Side-chain replacements in a nanobody designed against a NUDIX hydrolase

The starting design is a 119-residue nanobody that sits against helices, strands and loops of its target, a NUDIX hydrolase from Actinomycetospora (possibly one domain of it). All structures and changes in binding here come from computation, not measurement.

Target sequence: MSRENHLVLAVVTAPPGVLLLHRPGETPPAVLPGGRPEPRESPGATAERGCLEETRVRIRAGRQLGRSVVDGIATTYVAARPVSEPSPDEVAVSLQVAWYRLEQVDLVLPELWAPVREHLEKALRAM

Starting design: EVQLVESGGGLVQPGGSLTLSCAASGFTFSLAIMAWYRQAPGKKRELVAGISSGGVTYYMDSVKGRFTISRDNAKNSVYLQMNSLRAEDTAVYYCAALVYRPGPPTMYWGQGTLVTVSS

Backbone model:
């Protein structure tokens, strides 16, 4: 129905934290990786493809965390884990991509949708 | 060596005001995201307010309208004006800096300054 107004974001957790792209000087200063679904592409497949395209990190999508509207765009959040799990000290991925600890996520994504924030808290505690 | 030094904490009555200051050194202050966090006894440290390098501010809901974060890049300092203080604002307040360098952003912390709001 509203394909042109649909975004899928990957909520990727691992021992060093949450996978984000930096946007220095912008608001918000970091973002979750993701993409727009291609025709007949599931949310999980969209999350996996979009994350690979934006971060070069291969992920395995898990459950959908939910859907909200961000800036007029329907947004689906998909929980995921990296296929190759980094060690807790492997924070850097590239110049624009890193694993963020939850306290840092609060600073760079202060308006993160509450159900996703709750998921992050639980998932990172289990690691 | 990165240093963040808080000052201005103390004992204040409910409804009172305090200004916290944080003097920063050892990094390019104007490029950092600056923040105040607080930790009450037995609770997790939580973000109170943040201010981006470009001056965009964020506040936790319980302090919005009562607290104001600001920065002075010429003095390498960040401030937290706290008005209409309540007992539940009692905590150790920490200055924090998220410093972008080539590679992952790094979080630095001050040692904290105690704010006690009590009759």
């Amino acid at each position: 129905m509203s394909r042109e107004n649909h975004l899928v974001l990957a909520v990727v957790t691992a021992p060093p934290g949450v996978l984000l792209l930096h946007r220095p000087g912008e608001t918000p200063p970091a973002v979750l990786p993701g993409g727009r679904p291609e025709p007949r592409e599931s949310p999980g497949a969209t999350a996996e493809r979009g994350c690979l395209e934006e971060t070069r990190v291969r992920i395995r999508a898990g459950r959908q965390l939910g859907r909200s509207v961000v800036d007029g765009i329907a947004t689906t959040y998909v929980a995921a884990r990296p296929v190759s799990e980094p060690s807790p000290d492997e924070v850097a991925v590239s110049l624009q991509v890193a694993w963020y600890r939850l306290e840092q996520v609060d600073l760079v994504l202060p308006e993160l949708w509450a159900p996703v924030r709750e998921h992050l808290e639980k998932a990172l505690r289990a690691m | 060596e990165v240093q963040l030094v808080e000052s201005g904490g103390g004992l204040v009555q409910p409804g009172g005001s305090l200004t916290l200051s944080c003097a920063a050194s050892g990094f390019t202050f104007s490029l950092a995201i600056m923040a105040w966090y607080r930790q009450a006894p037995g609770k997790k440290r939580e973000l109170v307010a943040g201010i981006s390098s470009g001056g965009v501010t964020y506040y936790m809901d319980s302090v919005k309208g009562r607290f104001t974060i600001s920065r002075d890049n010429a003095k390498n300092s960040v401030y937290l004006q706290m008005n209409s203080l309540r007992a539940e604002d009692t905590a150790v307040y920490y200055c924090a800096a998220l410093v972008y360098r080539p590679g992952p952003p790094t979080m630095y912390w001050g040692q904290g300054t105690l704010v006690t709001v009590s009759s």

Numbering runs sequentially along each chain, without an antibody scheme. The binder uses its framework and all three variable loops, CDR1 to CDR3. Its I33, A35, L47, L98 and M107 gather around target L107, while its Y37, R45 and W109 meet target E103. Farther out, binder Y58 rests on target P110, binder Y100 lies against target H22, and binder K44 forms a salt bridge with target E121. Each step modifies the best design so far, called the reference, and is compared with it.

Step 1. Is binding impaired by Y to S at position 58? Prediction: Yes, greatly impaired. In the reference, this CDR2 tyrosine lies against target P110, and aromatic rings generally pair well with proline. The variant cannot be placed reliably on the target, so the missing ring is only a likely cause. The starting design remains the reference.

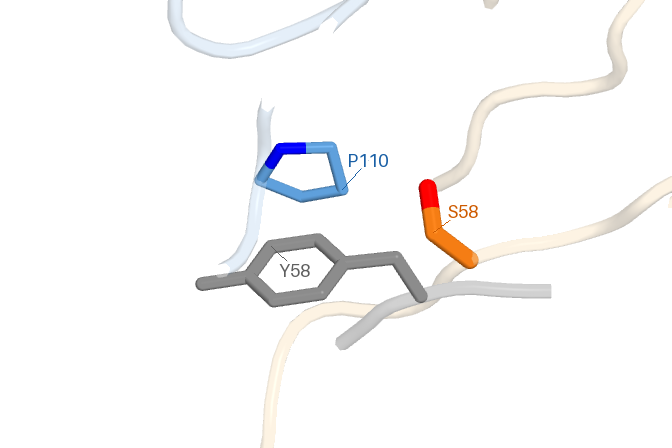
Y to S at binder position 58 beside target P110, with the old side chain gray, the new one orange and the target's residues blue. The close-ups each come from a single predicted structure, whose polar contacts are dashed; the text follows the consensus of the predictions, so the two can differ.

Step 2. Would I to L at position 33, with L to T at position 98, make the binder bind any differently? Prediction: Yes, far more weakly. Binder I33 in CDR1 contacts target P29 and L107, and binder L98 in CDR3 contacts target Q104 and L107. No dependable complex emerges for the variant. Reshaping one side chain and making the other polar may spoil the hydrophobic cover over L107, but their effects cannot be separated. Neither is kept.

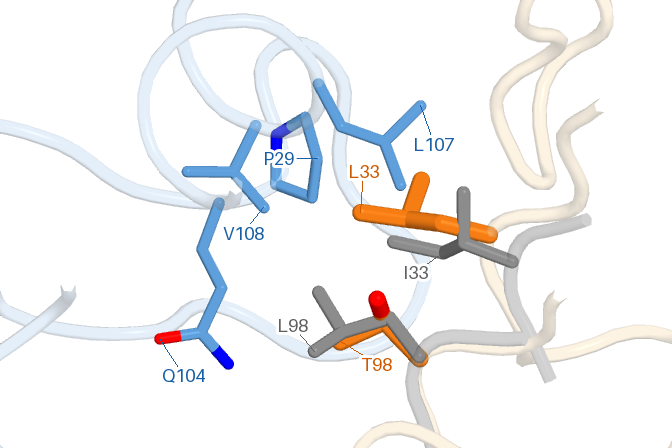
I to L at binder position 33 and L to T at 98, with target P29, Q104, L107 and V108.

Step 3. Does the variant with G to N at position 54 and P to R at position 102 bind more tightly than the reference? Prediction: Yes, more tightly. Neither original residue has a consistent target contact. Now N54 in CDR2 hydrogen-bonds to the backbone of target G25, and R102 in CDR3 grazes target L95. An amide suits exposed backbone, though either replacement could account for the gain. Both enter the reference.

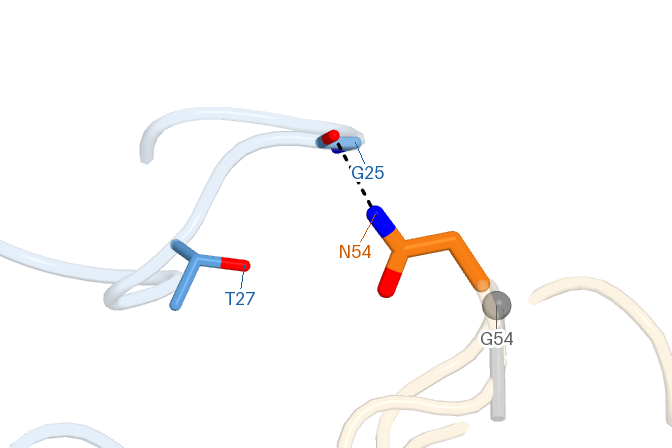
G to N at binder position 54, with target G25 and T27.

Step 4. Does the binder bind better with Y to A at position 100 and G to A at position 103? Prediction: No, much worse. Binder Y100 in CDR3 hydrogen-bonds to target H22 and the target's own Y100. Alanine still contacts H22, bonding through its backbone, but loses the link to the target tyrosine. Binder A103 turns a faint contact with target L95 into packing and a backbone hydrogen bond. Losing the ring, or glycine's flexibility, may outweigh that gain. Both are dropped.

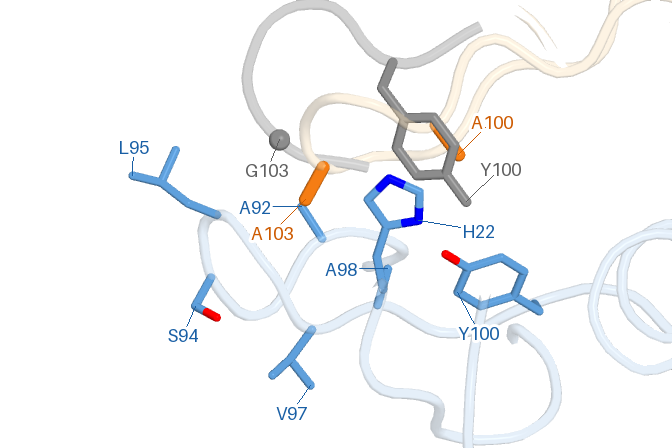
Y to A at binder position 100 and G to A at 103, with target residues including H22, L95 and Y100.

Step 5. What happens to affinity with Y to H at position 100? Prediction: Affinity falls. Histidine keeps the packing and hydrogen bond with target H22 but not the bond to target Y100, perhaps because it is shorter. Elsewhere, binder P105 gains contacts with target A98 and Q104, while binder K44 loses its salt bridge. Tyrosine stays.

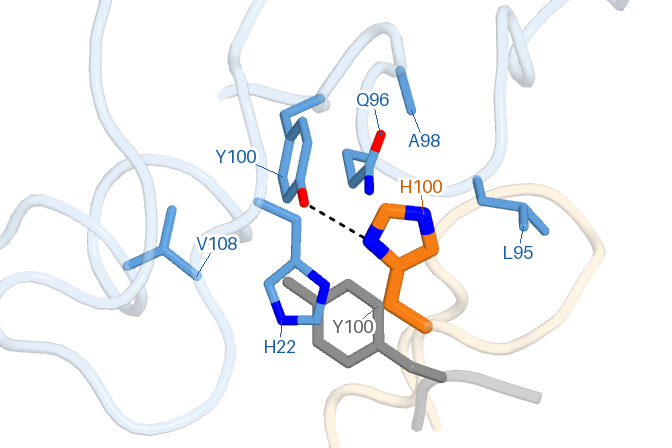
Y to H at binder position 100, with target residues including H22, A98 and Y100.

Step 6. Is M to L at position 107 an improvement on the reference? Prediction: No, a large setback. This CDR3 methionine lies against target Q104. Leucine contacts both Q104 and E103, and binder P105 gains a backbone hydrogen bond to Q104, so the contacts do not explain the result. Methionine's flexible, unbranched chain may simply fit better, and it is retained.

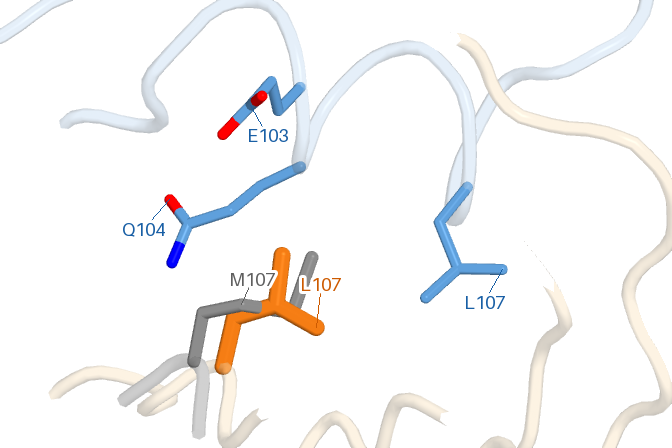
M to L at binder position 107, with target E103, Q104 and L107.

Step 7. Is binding impaired by G to F at position 50 together with R to V at position 102? Prediction: Yes, severely. Binder G50 in CDR2 only brushes target L107, whereas phenylalanine presses against L107 and P110. Meanwhile binder A35, Y37 and L47 lose their respective contacts with target L107, E103 and D106. Binder V102 grazes target L95 as arginine does. The ring may wedge the surfaces apart, although it is not tested alone. The reference stands.

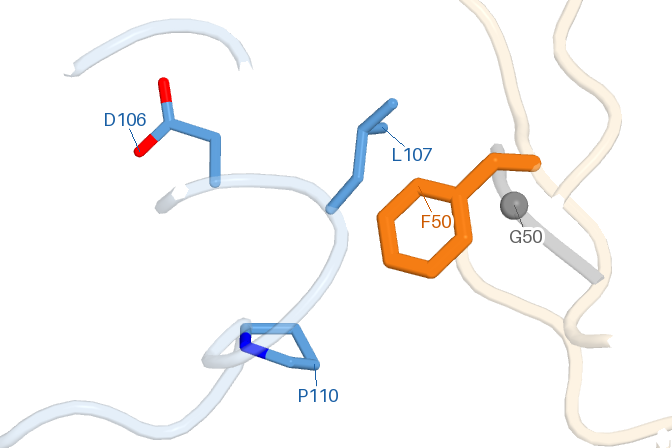
G to F at binder position 50, with target D106, L107 and P110.

Step 8. Would the binder bind any differently with Y to R at position 58 and P to Q at position 105? Prediction: Yes, more weakly. Binder R58 still meets target P110. In CDR3, Q105 keeps proline's contact with target Y100 and adds a hydrogen bond to the backbone of target W99. However, binder K44, L98 and P104 lose their respective contacts with target E121, Q104 and V91, which may cost more than the new bond supplies. Neither replacement is kept.

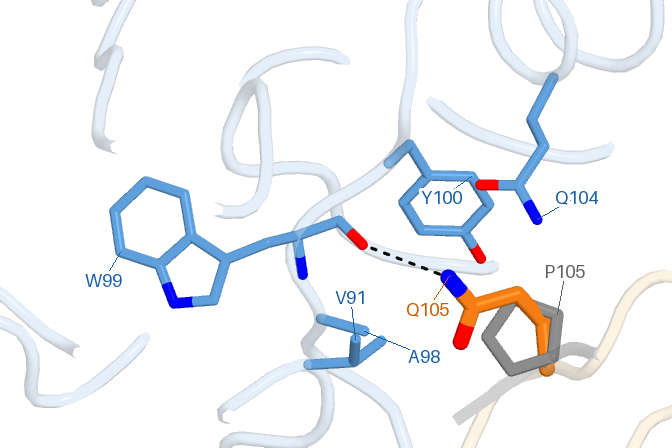
P to Q at binder position 105, with target residues including W99, Y100 and Q104.

Step 9. Does Y to S at position 58, now made in the reference carrying N54 and R102, give tighter binding? Prediction: No, binding is less tight. This time serine is modelled against target P110, but it offers less surface than tyrosine, and binder K44 loses its salt bridge. Together with step 1, this suggests that the ring matters. Tyrosine remains.

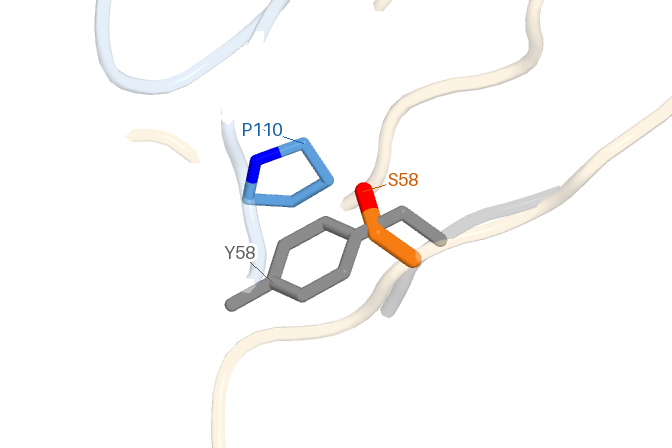
Y to S at binder position 58, with target P110.

Step 10. Does the binder bind better with L to I at position 98? Prediction: No, worse. Both side chains contact target Q104 and L107, so the partners alone give no explanation. Isoleucine branches nearer the backbone, which suggests that shape counts here as well as hydrophobicity. Leucine is kept.

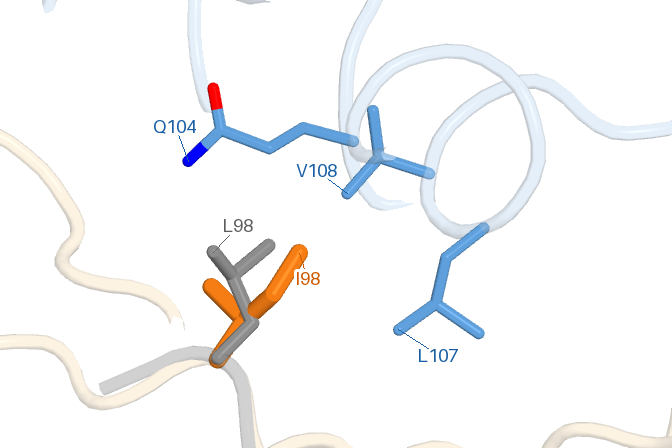
L to I at binder position 98, with target Q104, L107 and V108.

Step 11. What happens to affinity with G to W at position 50 and Y to W at position 58? Prediction: Affinity falls sharply. The original residues sit by target L107 and P110 respectively, and the variant has no trustworthy placement. Crowding at position 50 would agree with step 7, but the larger ring at 58 could also contribute. Both are discarded.

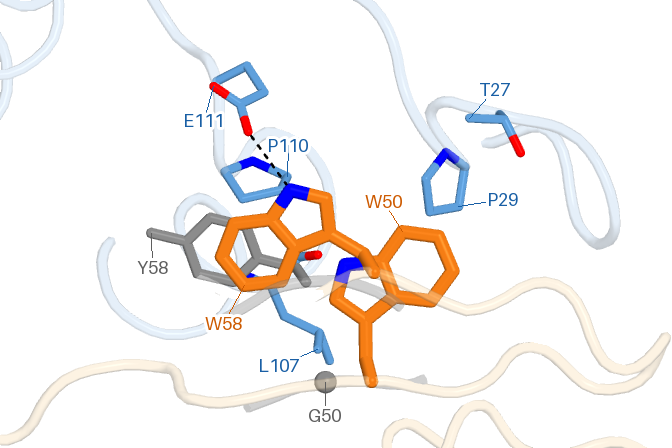
G to W at binder position 50 and Y to W at 58, with target residues including L107, P110 and E111.

Step 12. Is G to E at position 50 an improvement on the reference? Prediction: No, it is far worse. Where glycine lightly touches target L107, glutamate would bring bulk and charge beside a hydrophobic side chain, near acidic target D106. Its actual contacts are uncertain because the complex cannot be modelled with confidence. All the variants at this position are consistent with a shortage of room, and glycine stays.

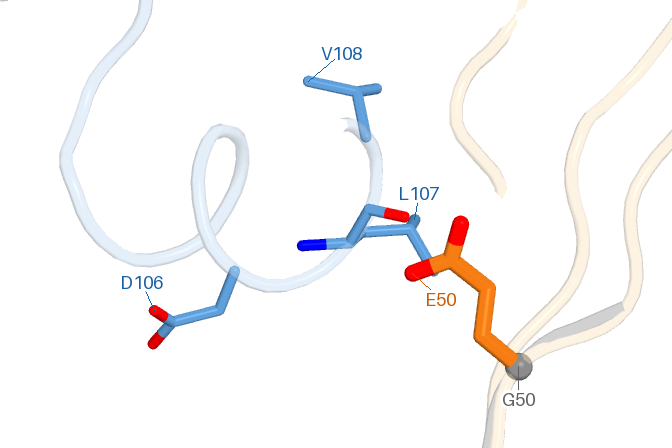
G to E at binder position 50, with the variant laid onto the reference's pose beside target D106, L107 and V108.

Step 13. Is binding impaired by S to T at position 53? Prediction: Not at all; it is enhanced. This CDR2 serine has no lasting target contact, while threonine just reaches target G25. So faint a touch explains little, though the added methyl group may steady the binder loop. T53 joins the reference.

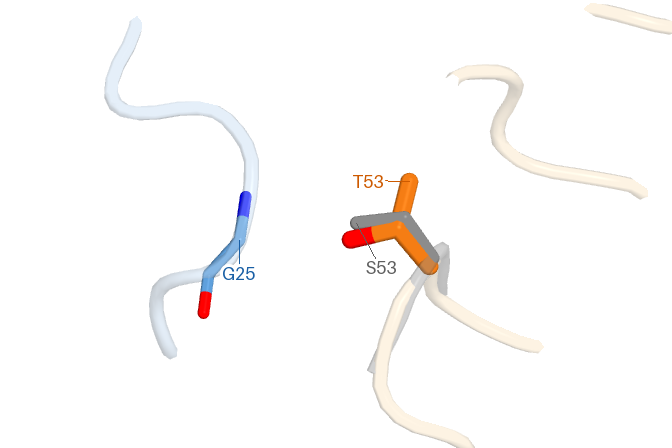
S to T at binder position 53, with target G25.

Step 14. Would A to V at position 35, with G to D at position 103, change binding? Prediction: Yes, it becomes far weaker. Binder A35 in CDR1 sits against target L107, and binder G103 skims target H22 and L95. The variant finds no convincing arrangement on the target. Valine may crowd L107, or aspartate may disturb CDR3 through its charge or reduced flexibility. Neither is carried forward.

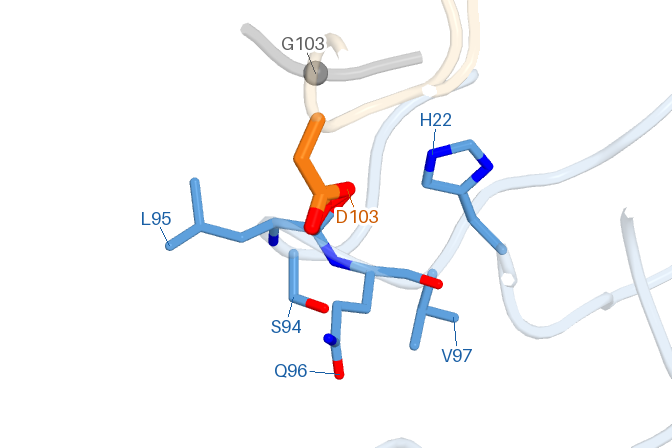
G to D at binder position 103, with target residues including H22 and L95.

Step 15. Does the variant with V to A at position 56 and P to V at position 104 bind more tightly than the reference? Prediction: Yes, more tightly. In CDR2, A56 settles against target T27, which valine hardly reaches. In CDR3, V104 keeps proline's contact with target V91 but not A92. Binder N54 gains a hydrogen bond to target T27, and binder Y100 and P105 gain packing against target Y100 and A98 respectively. The smaller alanine may let CDR2 approach more closely, but neither replacement is isolated. Both are kept.

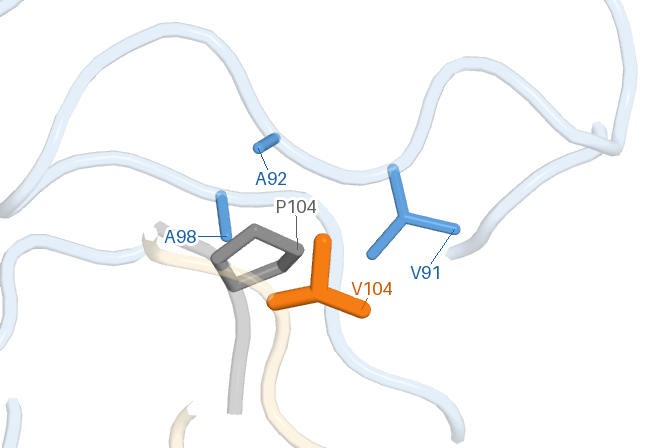
P to V at binder position 104, with target V91, A92 and A98.

The design from step 15 is the best overall and is predicted to bind far better than the start. It carries the new residues T53, N54, A56, R102 and V104.

Final design: EVQLVESGGGLVQPGGSLTLSCAASGFTFSLAIMAWYRQAPGKKRELVAGISTNGATYYMDSVKGRFTISRDNAKNSVYLQMNSLRAEDTAVYYCAALVYRRGVPTMYWGQGTLVTVSS

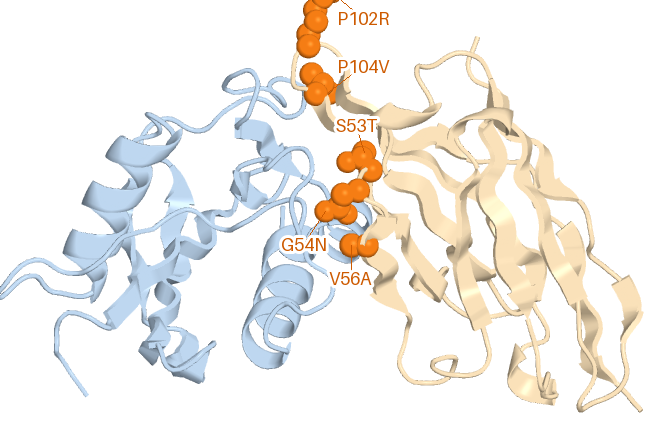
The whole final complex, with the target pale blue, the binder pale orange and side chains that differ from the start shown as orange spheres.

The predictions favor a closely fitted hydrophobic cover over target L107, made by binder I33, A35, L47, L98 and M107, with glycine leaving room at position 50. Around it, binder Y37, R45 and W109 hold target E103 through a backbone hydrogen bond, a salt bridge and packing, and binder K44 pairs with target E121. Tyrosine is preferred at binder position 58, against target P110, and at 100, where it spans target H22 and Y100.

The predicted gains come at the edges. Small or polar residues at binder positions 53, 54 and 56 suit the target loop at G25 and T27, and nonpolar residues at 104 and 105 cover target V91, A98 and Y100, though only T53 shows a benefit in isolation. The predictions argue against bulk or charge at binder position 50, smaller side chains at 58 or 100, and even conservative changes of shape at 98 and 107.